# Substitutions in a minibinder against a deazaflavin-dependent oxidoreductase

A tryptophan on a β-strand, next in line after a glutamate and an isoleucine, is the landmark of this site. The target is a bacterial deazaflavin-dependent oxidoreductase of the nitroreductase family, and its partner is a 69-residue minibinder. However plausible they look, all structures and binding effects here are computed, not measured.

Target sequence: MKEEISRALKEDRTIDIITTGAKSGLPRKTEIWFHNLNGRIIICGTPGATGGKGNPKPRDWLANLKKNPAFIFCLKESINAELKARAVEIVDIQDRRDIMSAPETRWYRDQGNSVDDLVRFSPIVEVFFEE

Starting binder: PTDVEDLSDEEWDAFYARAEAAYDADPEAFADLVRRRLGPLPKPSPDQIFNQYSAARLSALYNLLFNGQ

Structure prediction before any mutation:
């Protein structure tokens, strides 16, 4: 992996992802944050519009990745680079708690979501890059 | 004031579209609005706002855009 890409994965936050639409099959570009948790590349968000009232609606980007885990991870802050990637949903409750309790994901707790709600309802994927 | 938790799928889509239209029309004014009313984000695009904010903060944006609140 090139040095500038390794550095961007440690220092950047805002990316684009290009997923395959779960219904349409067409490319969908979404601007989103990633978080580097000690080398693990995580994409997550707040629960949906129904956080706490019931099951939140799935995020479109998560639904797309669940149907087709292959996507393009687009660095655009320190460098411009398009990386072939695959996403794996984090479903293990303890792993989800570790991620949503980490210093790097503090934003989501600061939005007023309890850790328990984040563990239960937040969309969370881990990103793995292809060679 | 509207709680976004009560929005239908169609109303939710309209909310997202309205935010995109506001952003596209004047990204700097949109960013100023988001920072002053909803809290700081480095680059407040609609995609980020809808993924990064809680429902409570999104309700504030909805009422600002649709009800002038």
């Amino acid at each position: 992996m090139k040095e500038e890409i390794s550095r961007a994965l440690k220092e950047d936050r805002t990316i684009d992802i290009i997923t395959t639409g779960a219904k349409s099959g067409l490319p969908r570009k979404t601007e989103i944050w990633f978080h580097n948790l000690n080398g693990r590349i995580i994409i997550c968000g707040t629960p949906g519009a129904t956080g706490g009232k019931g099951n939140p609606k799935p995020r479109d980007w998560l639904a797309n990745l669940k149907k087709n885990p292959a996507f393009i991870f687009c660095l655009k802050e320190s460098i411009n680079a398009e990386l072939k990637a695959r996403a794996v949903e984090i479903v293990d409750i303890q792993d989800r708690r570790d991620i949503m309790s980490a210093p790097e994901t503090r934003w989501y707790r600061d939005q007023g979501n309890s850790v328990d709600d984040l563990v239960r309802f937040s969309p969370i994927v881990e990103v793995f890059f292809e060679e | 004031p509207t709680d976004v938790e009560d929005l239908s799928d169609e109303e939710w889509d309209a909310f997202y579209a309205r935010a995109e239209a506001a952003y596209d029309a004047d990204p700097e004014a949109f960013a100023d609005l988001v920072r002053r009313r909803l809290g700081p984000l480095p680059k407040p695009s609609p995609d980020q706002i809808f993924n990064q904010y809680s429902a409570a903060r999104l309700s504030a944006l909805y009422n600002l855009l649709f009800n002038g609140q």

The binder's third helix lies against target Glu31, Ile32 and Trp33 and reaches target Trp107 and Tyr108. Every substitution is in the binder, and each mutant is compared with the parent sequence, meaning the best design up to that point.

## Gln48→Leu/Gln52→His

Predicted binding by Gln48→Leu/Gln52→His far surpasses that of the starting sequence. Leu48 gives up glutamine's hydrogen bonds to target Glu31 and Trp33, but stays against Glu31 and adds Ile32. His52 also reaches target Ile32 and keeps its aromatic neighbors, while losing a hydrogen bond to Tyr108. Better nonpolar packing is a plausible cause, though the credit cannot be divided here. Both substitutions carry forward.

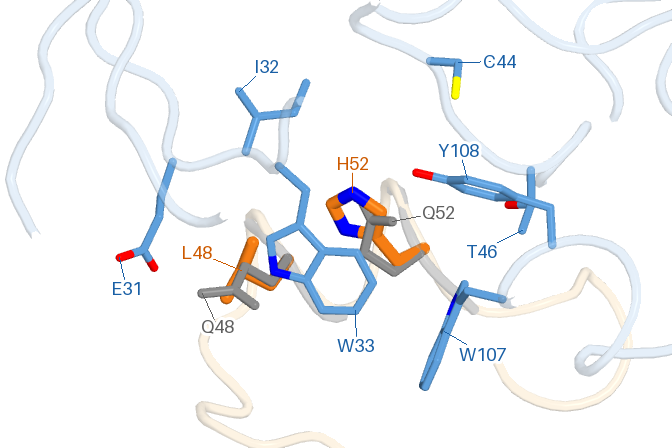
Gln48→Leu/Gln52→His, with old side chains gray, new ones orange, and target residues including Glu31, Ile32, Trp33 and Trp107 blue. These views use one predicted model apiece and draw its polar contacts as dashes; the text counts only contacts that most of the models share.

## His52→Asn

The His52→Asn mutant's modelled grip is about as tight as before. Asn52 loses target Ile32 but still lies against Trp33, Trp107 and Tyr108, and a new hydrogen bond to Tyr108 may compensate. The parent sequence keeps histidine.

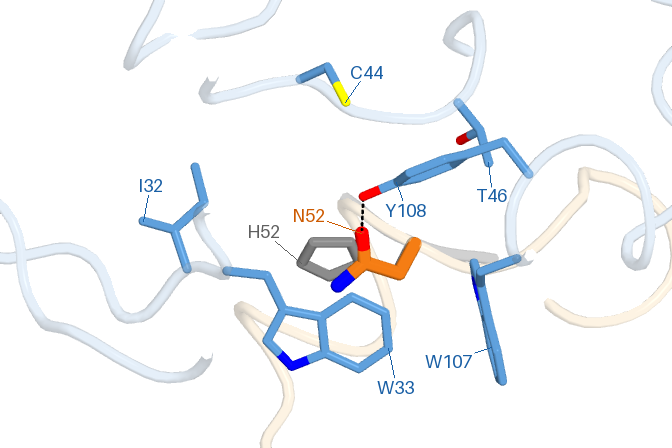
His52→Asn among target Ile32, Trp33, Trp107 and Tyr108.

## Leu41→Lys

Leu41→Lys hurts predicted binding. Leucine, in the loop before the third helix, rests on target Trp107, whereas lysine only grazes it. A flexible, charged side chain seems a poorer cover for that indole ring.

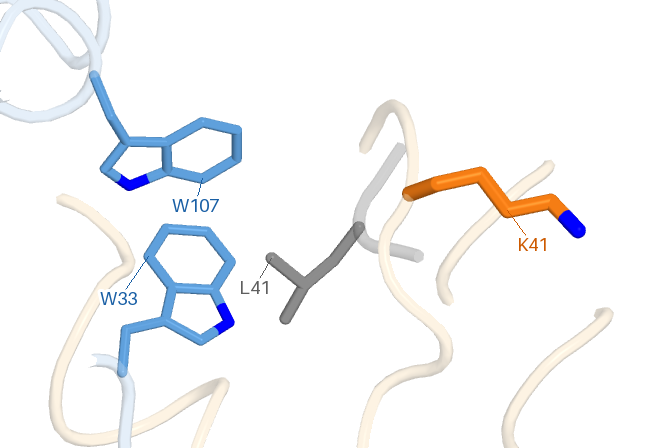
Leu41→Lys beside target Trp33 and Trp107.

## Leu41→Asn/His52→Tyr

Computed binding by Leu41→Asn/His52→Tyr trails far behind that of the parent sequence. Asn41 loses hold of target Trp107. Tyr52 hydrogen-bonds to the target backbone at Trp33 and Cys44 but also leaves Trp107, as does binder Tyr53, and binder Asn51 comes off target Ile32. Uncovering Trp107 probably outweighs the gains, which include binder Ala55 meeting target Ala49.

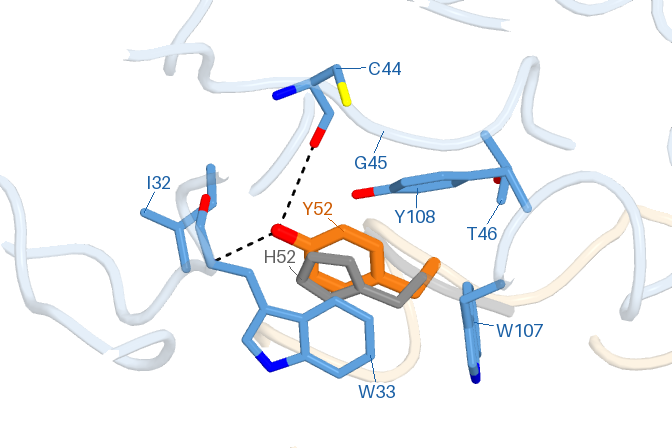
His52→Tyr with target Trp33, Cys44, Gly45, Trp107 and Tyr108.

## Asp47→Ile

With Asp47→Ile, the predicted grip is much looser. Both side chains sit against target Thr30 and Glu31 from the third helix, but the hydrogen bond to the Glu31 backbone disappears. Exposed backbone favors a polar partner, which may be why packing alone falls short.

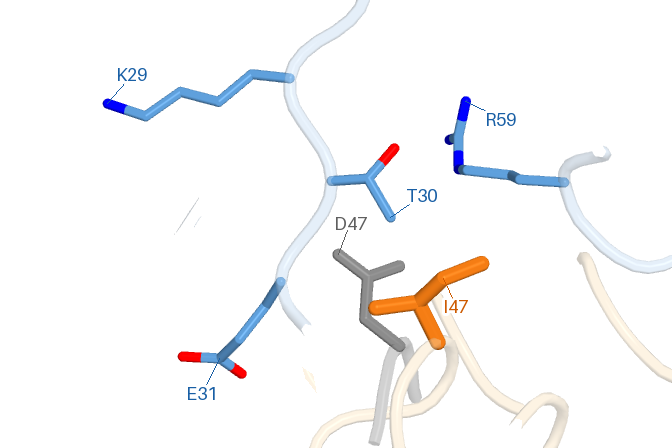
Asp47→Ile near target Lys29, Thr30, Glu31 and Arg59.

## Trp12→Ile

Trp12→Ile neither helps nor hurts computed binding. The first-helix tryptophan leans on target Ala49, while isoleucine just brushes Ala49 and Thr50. Binder Val4 and Leu58 settle against that alanine instead, perhaps making up the difference. Trp12 stays.

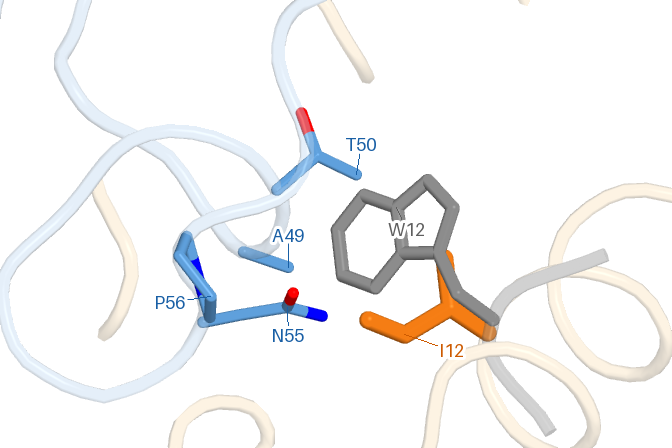
Trp12→Ile by target Ala49, Thr50, Asn55 and Pro56.

## Glu5→Arg/Asp13→Pro

Expected binding by Glu5→Arg/Asp13→Pro resembles that of the parent sequence. In the binder's N-terminal loop, position 5 trades a faint touch on target Thr50 for packing against Ala49. Position 13, in the first helix, has no lasting target contact either way. Neither substitution is kept.

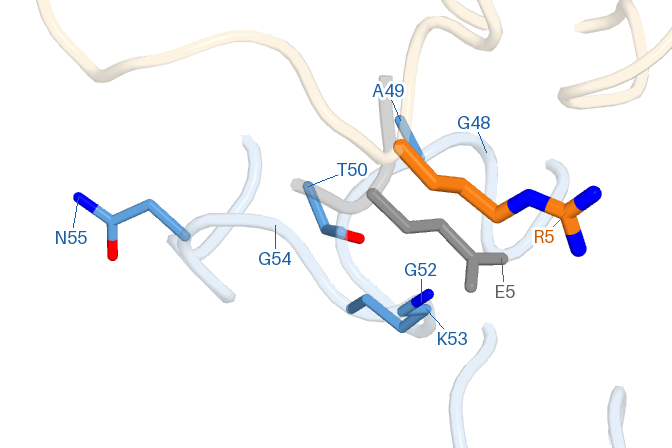
Glu5→Arg alongside target residues including Ala49, Thr50 and Lys53.

## Val4→Leu

The Val4→Leu mutant is predicted to hold on no more tightly or loosely than before. Valine only skims target Ala49 and leucine finds no regular partner, so there is apparently little to lose at this loop position.

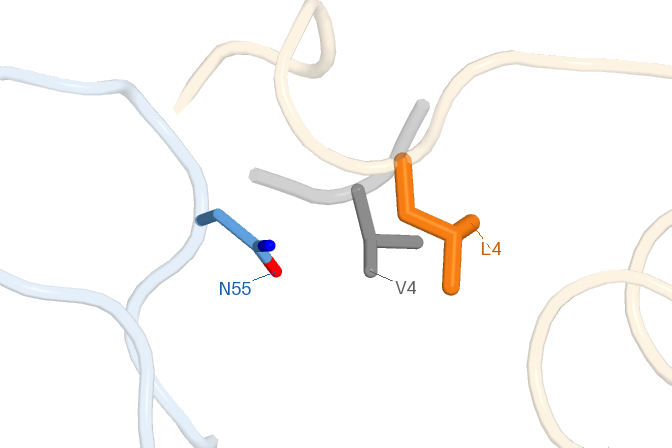
Val4→Leu with target Asn55.

## Lys43→Arg

Lys43→Arg makes no real difference to modelled binding and is not retained. The loop lysine's salt bridge to target Glu31 goes, while binder His52 and Ser54 gain backbone hydrogen bonds to target Gln111. Either these changes offset each other or the salt bridge is worth little.

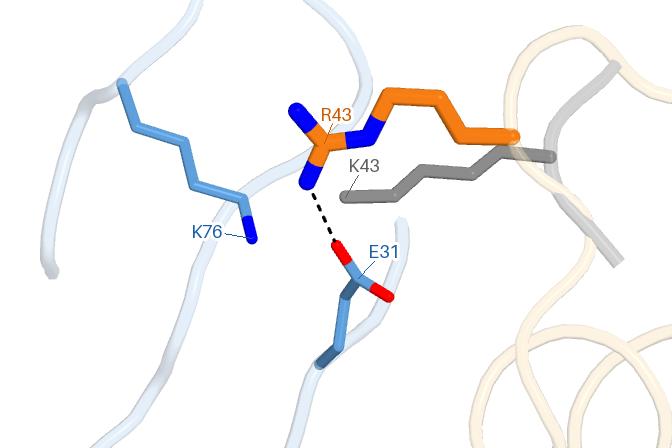
Lys43→Arg with target Glu31 and Lys76.

## Glu5→Arg/Leu48→Gln

Predicted binding by Glu5→Arg/Leu48→Gln falls short of that of the parent sequence. Arg5 makes no stable contact this time, and Gln48 keeps target Glu31 but loses Ile32. Since Arg5 is tolerated in the earlier pair, the missing leucine is the likelier cause, though this mutant does not isolate it.

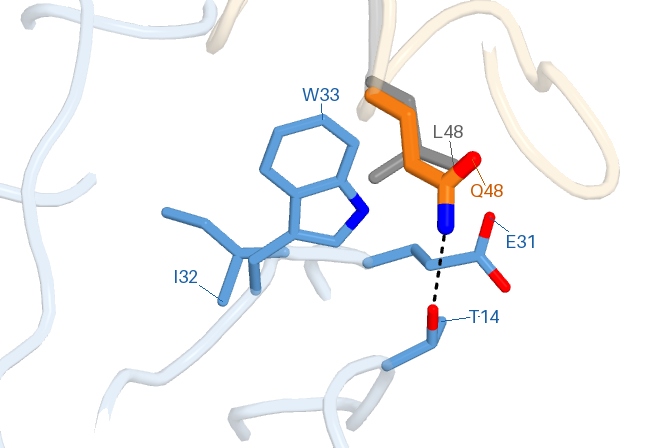
Leu48→Gln facing target Thr14, Glu31, Ile32 and Trp33.

## Pro42→Met/His52→Tyr

The computed grip of Pro42→Met/His52→Tyr is looser than before. Loop residue 42 touches target Trp33 in either form. Tyr52 again bonds to the target backbone at Trp33 and Cys44, but lacks His52's Ile32 contact and backbone hydrogen bond to Trp107. Binder Asn51, Tyr53 and Ser54 also lose packing. Both tyrosine mutants disturb their neighbors, suggesting the ring is too large, although neither tests it alone.

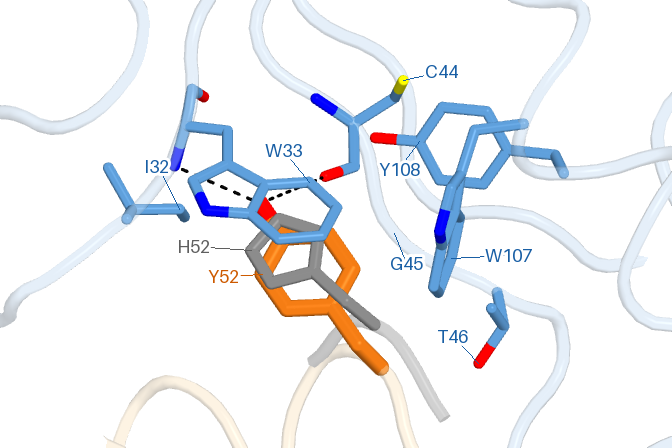
His52→Tyr amid target Ile32, Trp33, Cys44 and Trp107.

## Leu41→Met

Leu41→Met helps predicted binding. Where leucine in the parent sequence reaches only target Trp107, methionine spans Trp33 as well. Its flexible, sulfur-containing chain suits aromatic faces and, unlike lysine, brings no charge, which could explain the gain. Met41 joins the parent sequence.

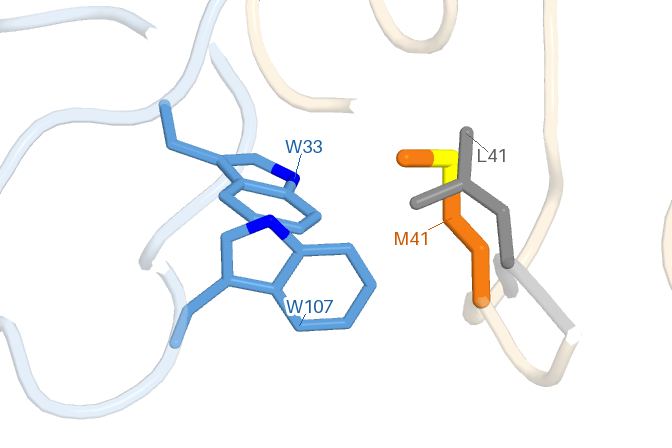
Leu41→Met beside target Trp33 and Trp107.

## Ala60→Arg

Modelled binding by Ala60→Arg exceeds that of the parent sequence. Neither residue at this fourth-helix position has a persistent partner on the target, so the contacts do not explain the gain. Arg60 carries forward.

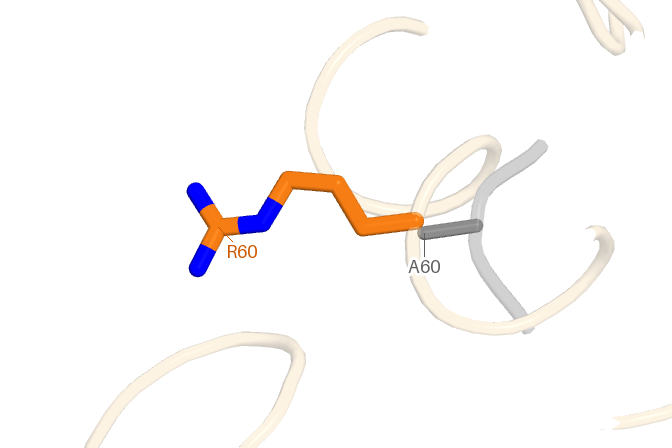
Ala60→Arg, with no target residue near enough to draw.

## Leu48→Ala/His52→Gln

Leu48→Ala/His52→Gln has a much looser predicted grip. In the current parent sequence, Leu48 nestles against target Thr14, Glu31, Ile32 and Trp33, whereas alanine scarcely reaches Glu31 and Trp33. Gln52 lacks the hydrogen bond that histidine now makes to the target's Trp33 backbone, and binder Asn51 shifts a bond from target Glu31 to Cys44. Both substitutions may loosen the fit along the strand.

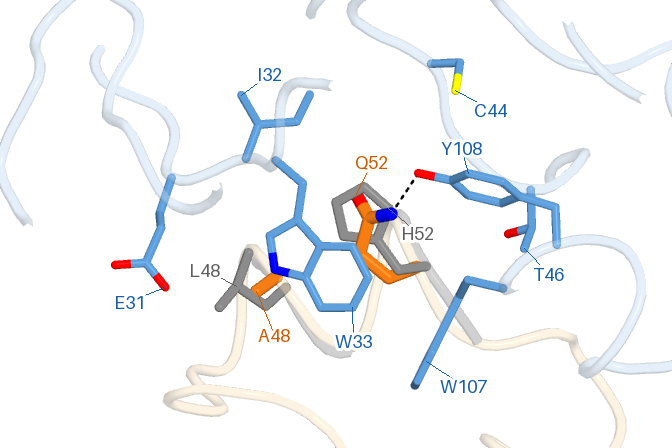
Leu48→Ala/His52→Gln with target Glu31, Ile32, Trp33, Trp107 and Tyr108.

## Glu5→Ser

Glu5→Ser neither improves nor harms expected binding. Glutamate skirts the target loop from Gly48 to Gly52, and serine brushes only Gly52. Such glancing contacts probably contribute little, and Glu5 stays.

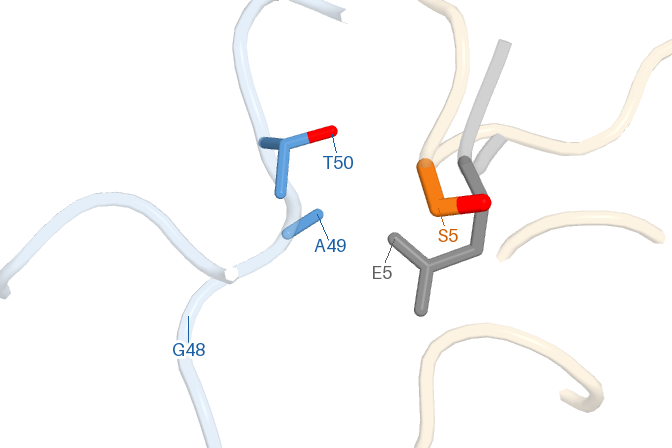
Glu5→Ser near target Gly48, Ala49 and Thr50.

## His52→Gln

With His52→Gln alone, computed binding trails that of the parent sequence. Glutamine preserves the hydrogen bonds to target Trp107 and Tyr108, but loses the Trp33 backbone bond and the packing against Trp107. Those losses may matter, yet asparagine matches an earlier parent sequence without that bond. One reading is that compact histidine and asparagine fit better than the more flexible glutamine.

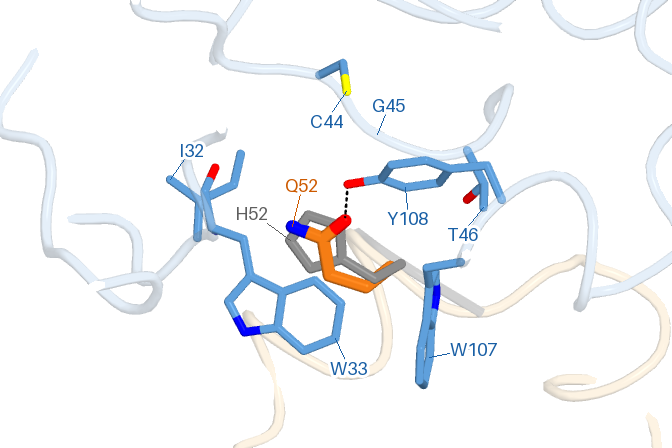
His52→Gln among target Ile32, Trp33, Trp107 and Tyr108.

## Asp6→Leu

The Asp6→Leu mutant's predicted hold is essentially unchanged. The loop aspartate has no consistent target contact, and leucine merely grazes target Gly51 and Gly52, which presumably offer it little surface to bury. Asp6 stays.

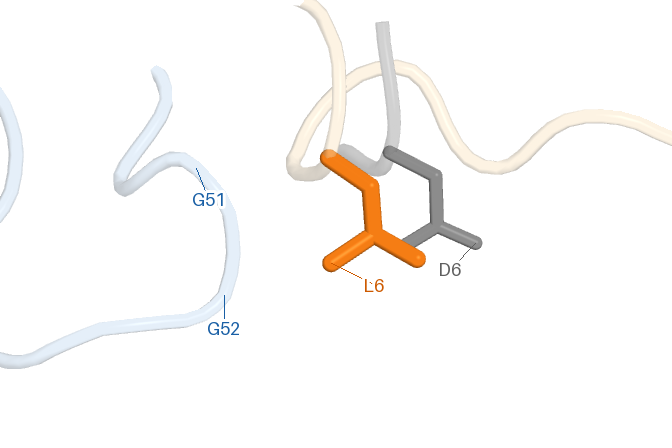
Asp6→Leu next to target Gly51 and Gly52.

## Leu48→Ser

Leu48→Ser greatly hurts modelled binding. Serine hydrogen-bonds to target Glu31 but gives up leucine's packing across Thr14, Glu31, Ile32 and Trp33. Together with the glutamine and alanine mutants, this suggests that nonpolar bulk is worth more here than a hydrogen bond.

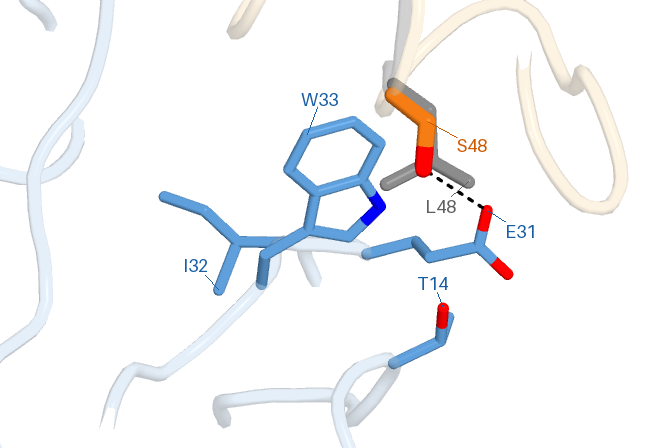
Leu48→Ser facing target Thr14, Glu31, Ile32 and Trp33.

## What the predictions favor

The best design overall is Leu41→Met/Gln48→Leu/Gln52→His/Ala60→Arg. It is predicted to bind far better than the starting sequence, with a confidently modelled interface.

Final sequence: PTDVEDLSDEEWDAFYARAEAAYDADPEAFADLVRRRLGPMPKPSPDLIFNHYSAARLSRLYNLLFNGQ

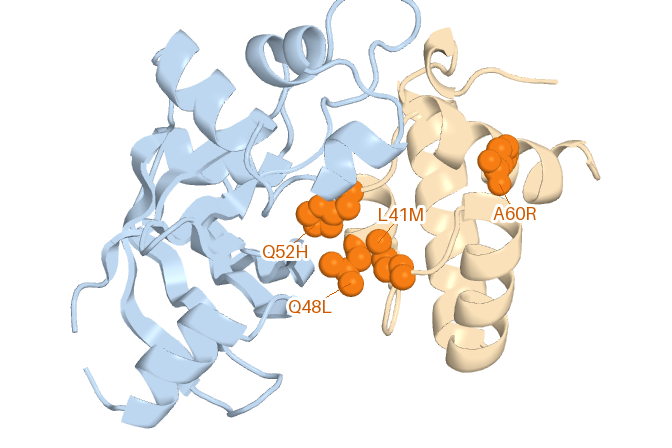
The final complex, with the target pale blue, the binder pale orange and the side chains that differ from the start as orange spheres.

The binder's third helix and the loop before it carry the interface. The predictions favor leucine at 48 against the target surface around Ile32, and methionine at 41 across target Trp33 and Trp107. At 52 they favor a compact polar side chain among the target's aromatic rings: histidine, with asparagine comparable where tried. At 47 they favor aspartate, bonded to the target's Glu31 backbone. Binder Arg60 is also preferred, for no visible reason. Binder Asn51 bonds to target Glu31, Thr46 and Trp61, but is never varied.

The models argue against small or polar residues at 48, lysine at 41, isoleucine at 47 and glutamine at 52. Asparagine at 41 and tyrosine at 52 also look unfavorable, though only from paired substitutions. The changes tried near the binder's N-terminus and at Lys43 leave predicted binding about where it was.